# Nanobody variants against a bacterial DUF952 domain-containing protein

Target sequence: MTDSLIYKIAPRALWQAAEAAGRFEGAPVDVADGFIHFSTSAQVAETAAKHFAGQDDLLLVAVRTERLDPALLRYEPSRGGDLFPHLYGPLDLQAVAWVRELPLGPHGRHLFPAFEG

Starting nanobody, numbered sequentially along the chain: QVQLVESGGALVQPGGSLRLSCAASGFTVSSYAMKWYRQAPGKEREWVAAIYRTRGRTTYEDSVKGRFTISRDDARNTVYLQMNSLKPEDTAVYYCAAVTPVSGLDPYGGGLSVHWGQGTQVTVSS

In silico complex, binder last:
């Protein structure tokens, strides 16, 4: 593990369902793959551009890797061969550091908050 | 049209073995998570096992680990549940399920839909 925070982009409705359930089981792609896909701070803007282009009502969920079971968090090749954080289990909401709006900006790109180290 | 048809349910003695089959049509079983659930009389339907798209990774509910094996045959578009060391507590209707994206929504952020078969009865009794 090399990051203090990892990020998930989720539509509001999907995240609200997770809050009601007390844990996040994943987006459809995560469920199909059997692990939750996350992005690092260096990866998340490209994730938004590739998979969420033009979508509004999105949330950016920051997760503290130190609050995750280290046996379940793996950095594995994915898009383009780069290593991405994959969580092999549901996300316990106690591991969430914060949730913020991820609005569309004037050029159709999402506006990210300043990332913490 | 998505369709799942379970077969192979039977009456077996404790300690016996049984293989359930789930024949799918309308989609490719290797493209989505496929799961087995079961429902005993008077109880809610509970998850038993799953096989995932990526490398066919499998997971199991604790009480069936080491006794049940989920697998799939991509050529026959069929999912199996091999059940060994059966116990009376395994008596239930077993359901195959496909977990797919809601039609027309982005799989990275959209919702999920679950498609069920009609179920097949497994009875473990002397």
């Amino acid at each position: 593990m090399t990051d203090s925070l990892i990020y998930k982009i989720a539509p509001r409705a999907l995240w609200q369902a997770a809050e009601a359930a007390g844990r996040f089981e994943g987006a459809p792609v995560d469920v199909a793959d059997g692990f939750i896909h996350f992005s690092t701070s260096a990866q998340v803007a490209e994730t938004a551009a590739k998979h969420f282009a033009g979508q509004d009502d999105l949330l950016l969920v920051a997760v503290r890797t130190e609050r995750l079971d280290p046996a379940l968090l793996r950095y594995e090749p994915s898009r383009g061969g780069d290593l991405f954080p994959h969580l092999y289990g549901p996300l316990d909401l106690q591991a969430v550091a914060w949730v913020r709006e991820l609005p569309l900006g004037p050029h159709g790109r999402h506006l990210f908050p300043a990332f913490e180290g | 049209q998505v369709q799942l048809v379970e077969s192979g349910g039977a009456l077996v003695q404790p300690g016996g073995s049984l293989r359930l089959s789930c024949a799918a049509s309308g989609f490719t079983v290797s493209s989505y998570a496929m799961k087995w659930y079961r429902q005993a009389p008077g109880k809610e339907r509970e998850w038993v096992a799953a096989i995932y798209r990526t490398r066919g990774r499998t997971t199991y509910e604790d009480s069936v680990k080491g006794r049940f094996t989920i697998s799939r045959d991509d050529a026959r578009n069929t999912v199996y549940l091999q059940m060994n060391s059966l116990k009376p507590e395994d008596t239930a209707v077993y359901y195959c399920a496909a977990v797919t994206p809601v039609s027309g929504l982005d799989p990275y952020g959209g919702g999920l839909s679950v498609h069920w078969g009609q179920g097949t009865q497994v009875t473990v009794s002397s």

No experiment stands behind these structures or binding outcomes; all are predictions.

1. Consider G109K with G111V: the pair is predicted to hurt binding, so the start remains the reference. In CDR3, G109 lightly brushes target P11, L14, A27 and F52, and G111 brushes target P28. The variant cannot be placed reliably. A charge beside nonpolar residues or lost backbone freedom could be responsible, but the two effects cannot be separated.

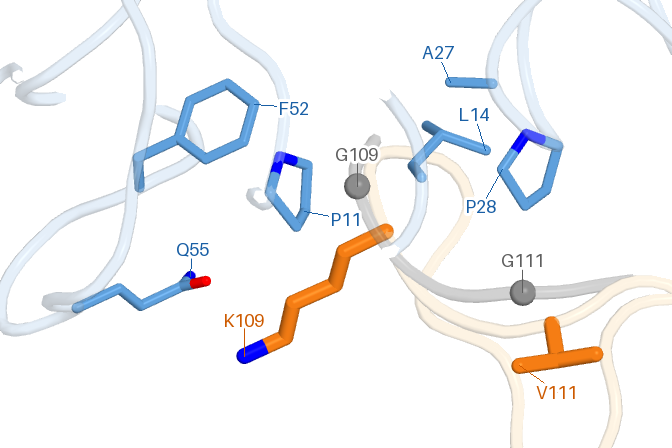
G109K and G111V near target P11, L14, A27, P28 and F52, with old side chains gray, new ones orange and target residues blue. In every panel, a dashed line is a polar contact in that particular model; the discussion ignores those that don't recur across predictions.

2. All told, the P101R variant is predicted to bind far more weakly and is dropped. P101 in CDR3 rests against target P28, whereas arginine leaves the binding geometry uncertain. A long, charged side chain probably replaces this compact nonpolar contact poorly, and the loop also loses proline's rigidity.

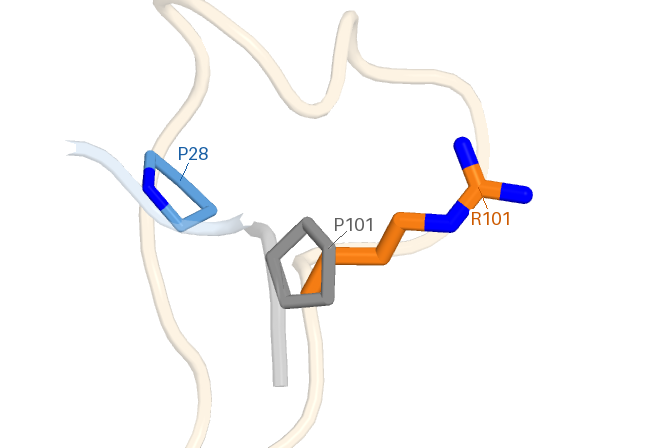
P101R beside target P28.

3. Y108W, in CDR3, has a roughly neutral influence on predicted binding and is not adopted. Tyrosine lies against target V29, H51 and F52. Tryptophan keeps these partners, reaches target H37 and hydrogen-bonds to target H51, while binder R53 gains packing on target D33. The site appears to accept either aromatic ring, with no clear reward for the added contacts.

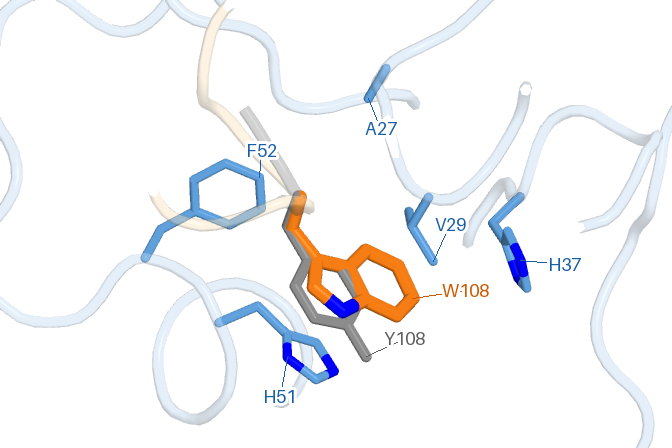
Y108W among target V29, H37, H51 and F52.

4. For T54M, the computed call is about even, and the reference stands. T54 in CDR2 touches target D33 and hydrogen-bonds to it. Methionine gives up that bond but contacts both target D33 and F35, while binder R53 loses its packing on target A32. The gains and losses may cancel.

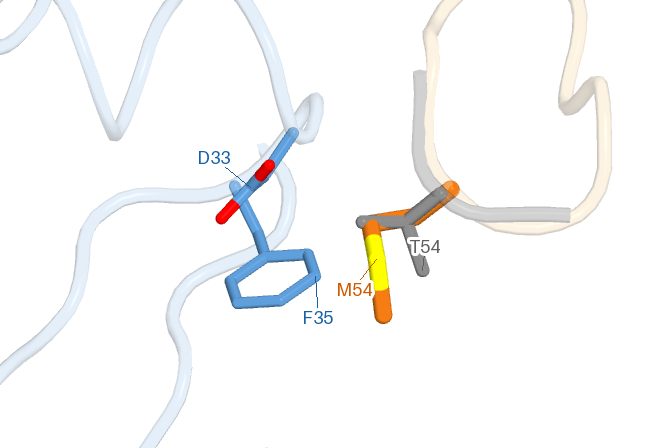
T54M beside target D33 and F35.

5. Once Y108W and G109L are introduced, the nanobody becomes a tighter predicted binder and the new reference. W108 again adds target H37 and the hydrogen bond to target H51. Where glycine only skims the surface, L109 settles against target P11, F52 and Q55. Since Y108W alone is neutral, leucine probably supplies the gain by covering this largely nonpolar patch, though it may need tryptophan beside it.

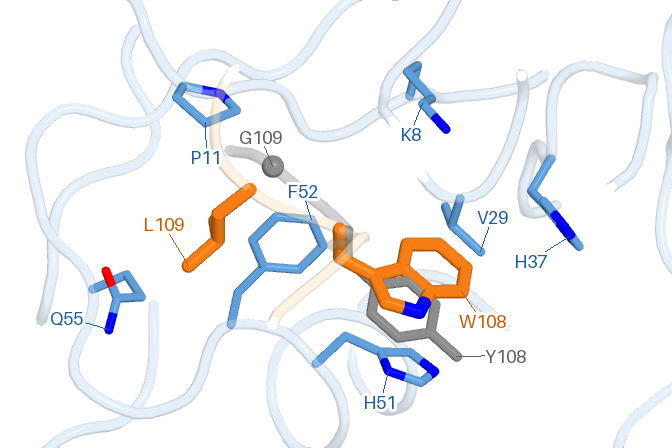
Y108W and G109L with target P11, V29, H37, H51, F52 and Q55.

6. The complex bearing R55S, P101T and G110L is expected to be far looser, and none is kept. In the reference, R55 in CDR2 hydrogen-bonds to target Y88, P101 meets target P28, and G110 grazes target L14 and P28. No dependable arrangement emerges for the variant. Replacing proline and glycine may reshape CDR3, but removing the arginine could also matter.

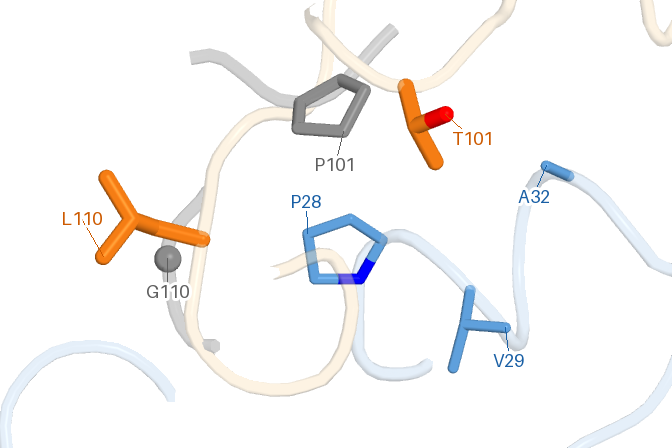
P101T and G110L near target P28, V29 and A32.

7. Take R57F with W108S: the pair is predicted to hurt binding severely and is set aside. R57 in CDR2 hydrogen-bonds to the target G34 backbone and leans on target Y88, while W108 covers target V29, H37, H51 and F52. The variant's placement is uncertain. Phenylalanine cannot make that bond and serine cannot cover that surface, so either could contribute.

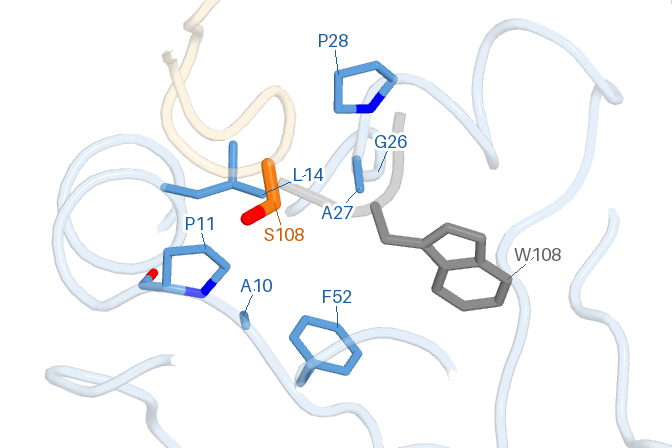
W108S, with the variant laid onto the earlier design's pose, shown with target P11, L14, A27, P28 and F52.

8. All told, the D106N variant is predicted to bind far more strongly and becomes the reference. D106 in CDR3 hardly reaches target H51, but N106 hydrogen-bonds to its backbone. A neutral amide can donate a bond to a backbone carbonyl where a carboxylate cannot, which plausibly explains the gain. Binder A33 and P101 also come to rest on target A32, while R53 loses its backbone bond to that residue and V99 loses its packing on target V31.

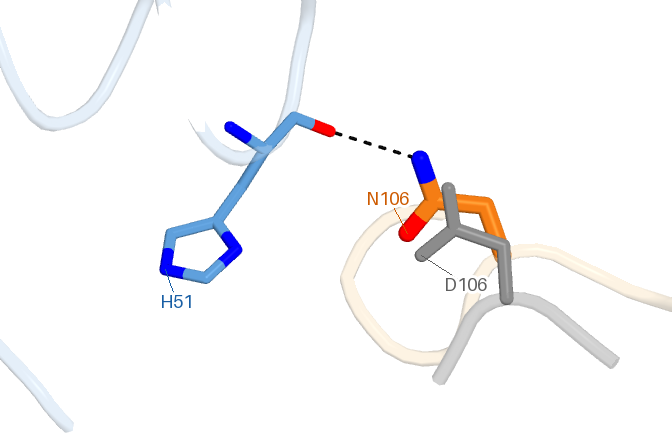
D106N beside target H51.

9. R57Q and W108Q together strongly disfavor predicted binding, leaving the reference unchanged. R57 engages target G34 and Y88, and W108 covers the patch around target H51 and F52; with the glutamines, no trustworthy pose appears. A flexible amide is probably a poor substitute for a broad ring, although the change at binder position 57 may share the blame.

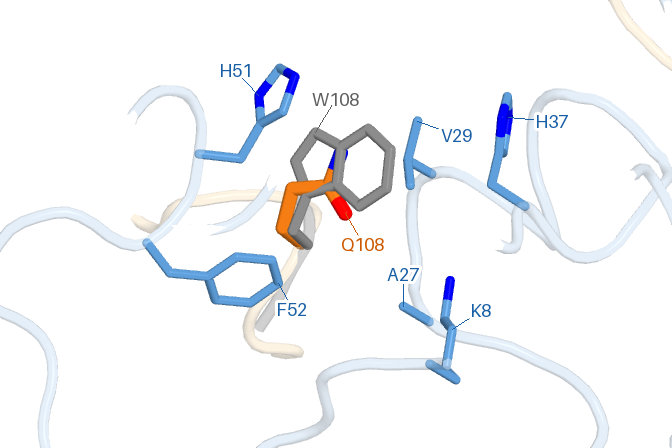
W108Q among target V29, H37, H51 and F52.

10. For G110D, the computed call is worse, so glycine stays. Both residues make only glancing contact with target P28, so the contacts do not explain the result. CDR3 may need glycine's backbone freedom here.

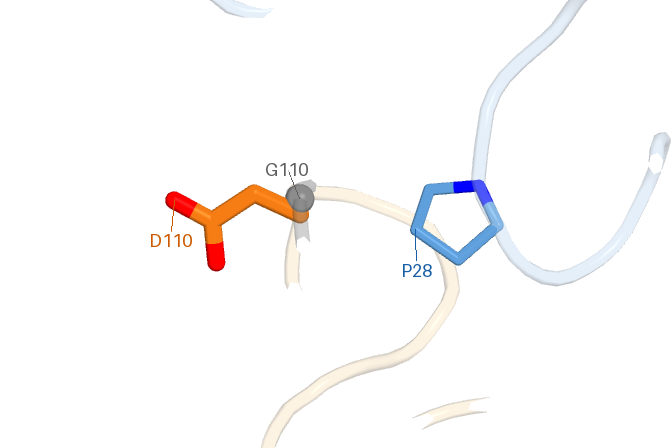
G110D beside target P28.

11. With T54N, R57Y and T100G introduced, the nanobody becomes a tighter predicted binder, and all three enter the reference. N54 keeps threonine's contacts with target D33 and F35, minus the hydrogen bond. Y57 lies against target G34 and Y88, giving up arginine's bond to the G34 backbone. G100 in CDR3 just reaches target A32, where threonine has no steady contact. Binder R53 regains its backbone bond to target A32, and P101 loses its packing there. The loops may seat better, but no single substitution can be credited.

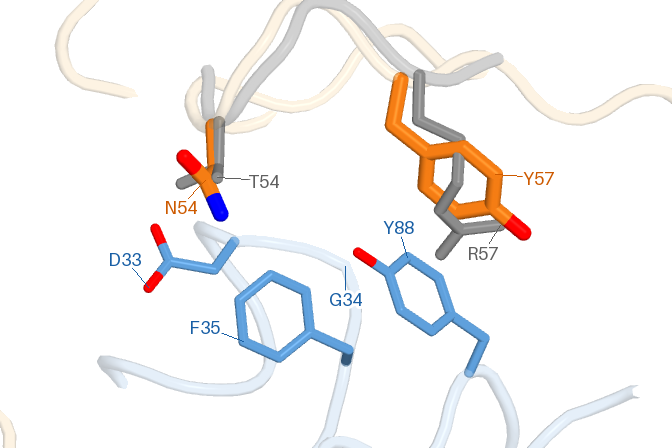
T54N and R57Y with target D33, G34, F35 and Y88.

12. The complex bearing R53Y is expected to be far looser, so arginine is retained. R53 in CDR2 lies along target A32 and D33, bonding backbone to backbone with the first and forming a salt bridge with the second. The tyrosine variant has no reliable binding mode. Loss of the charge pair is a likely cause.

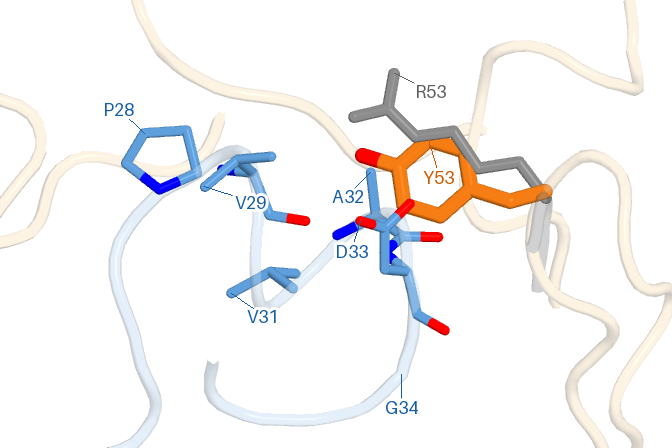
R53Y, with the variant laid onto the earlier design's pose, near target V31, A32, D33 and G34.

13. Consider Y52P with N54D: this CDR2 pair is predicted to hurt binding greatly and is discarded. P52 keeps tyrosine's contacts with target D33 and G34. Where N54 rests on target D33 and F35, D54 puts a negative charge close to that same aspartate, and binder Y57 loses its packing on target G34. Repulsion is plausible, though proline may also distort the loop.

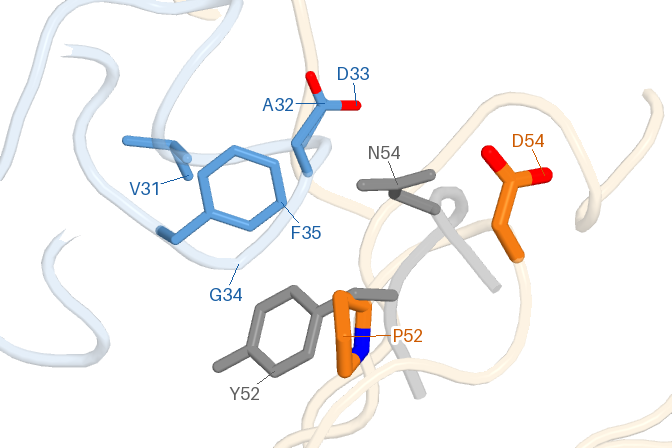
Y52P and N54D near target D33, G34 and F35.

14. Overall, the variant with A33L and G110S binds far more weakly in the model and is not kept. Binder A33 in CDR1 sits against target A32, whereas leucine only skims target E25 and V31. Serine, like G110, grazes target P28. Binder Y52 leaves target D33 and G34 for P90, and R53 loses its backbone bond. Binder K35 forms a salt bridge with target E25, and W47 meets target R23. This suggests a displaced nanobody, perhaps pushed by leucine's bulk, though serine may contribute.

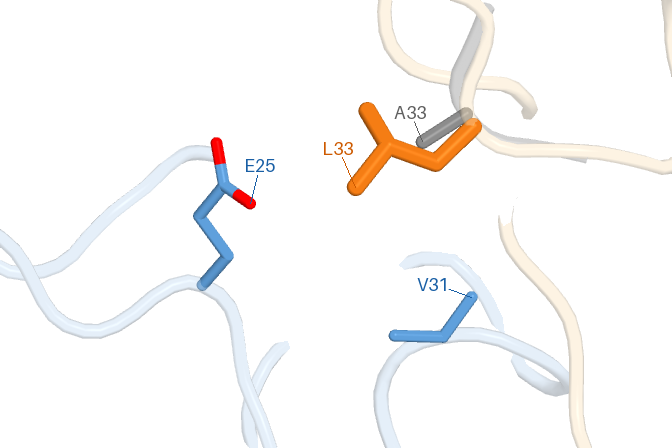
A33L, with the old binder laid onto the new pose, near target E25 and V31.

15. Y57S and P107W together strongly disfavor modelled binding, and the reference holds. In CDR3, W107 preserves proline's backbone bond and packing with target V29 and adds target A32. S57 loses tyrosine's packing on target G34 and Y88 and scarcely reaches target D33. The missing aromatic ring, the loss of proline's constraint, or both may outweigh the added contact.

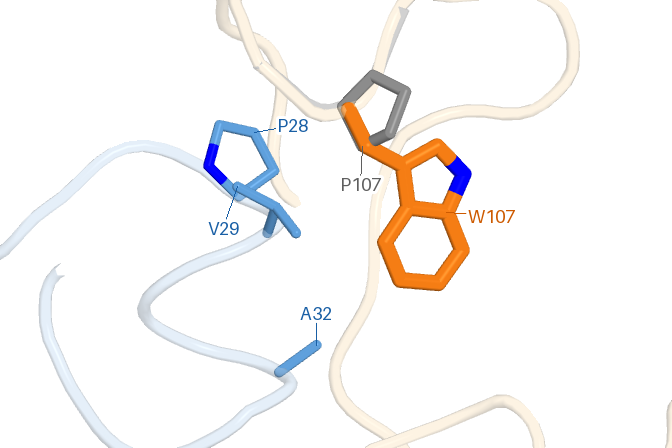
P107W near target P28, V29 and A32.

16. For Y57F with L109W, the computed call is little difference, and neither is carried forward. F57 keeps target Y88 but loses target G34. W109 retains leucine's contacts with target P11, F52 and Q55 and adds a hydrogen bond to the target H51 backbone. Both substitutions may be tolerated, or their effects may offset each other.

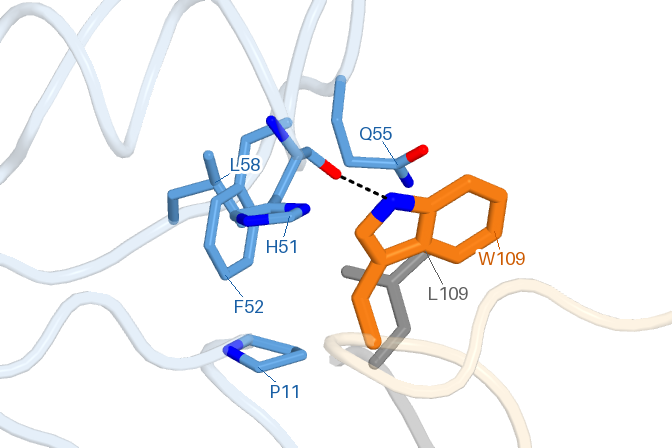
L109W among target P11, H51, F52, Q55 and L58.

17. Once G100W is introduced, the nanobody becomes a far weaker predicted binder, so glycine remains. G100 brushes target A32, while tryptophan finds no steady partner. Binder R53 loses its backbone bond to target A32, and Y57 its packing on target G34. Bulk here seems to unsettle CDR2 indirectly.

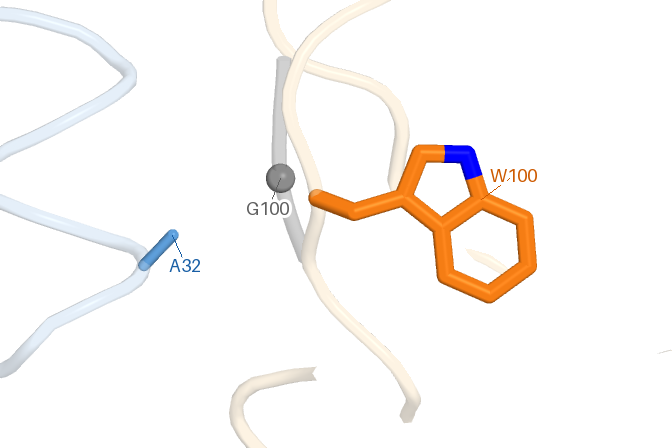
G100W beside target A32.

The best design is variant 11, which carries T54N, R57Y, T100G, D106N, Y108W and G109L. It is predicted to bind far better than the start, with a confidently modelled interface.

Final sequence: QVQLVESGGALVQPGGSLRLSCAASGFTVSSYAMKWYRQAPGKEREWVAAIYRNRGYTTYEDSVKGRFTISRDDARNTVYLQMNSLKPEDTAVYYCAAVGPVSGLNPWLGGLSVHWGQGTQVTVSS

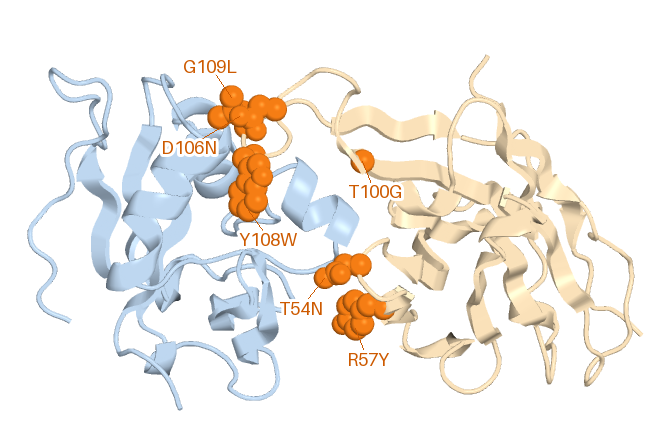
The final complex, with the target pale blue, the binder pale orange and side chains that differ from the start as orange spheres.

In CDR3, the predictions favor a neutral amide at 106 for the target H51 backbone, the clearest gain from a single substitution. They also favor an aromatic ring at 108 against target V29, H51 and F52, and a sizeable hydrophobic residue at 109 against target P11 and F52. Binder P101, P107 and L112 cover target P28, V29 and V31, although L112 is never varied.

In CDR2, the predictions favor arginine at 53 to pair with target D33, an uncharged residue at 54, and, in the final setting, an aromatic ring at 57 against target Y88. Binder Y52 adds packing on target D33 and G34.

Single substitutions argue against tyrosine at binder position 53, tryptophan at 100, arginine at 101 and aspartate at 110, where every variant lacking glycine fares worse. Combined substitutions suggest, less firmly, avoiding bulk at binder position 33, negative charge at 54 and nonaromatic polar residues at 108. Added contacts alone do not ensure better predicted binding.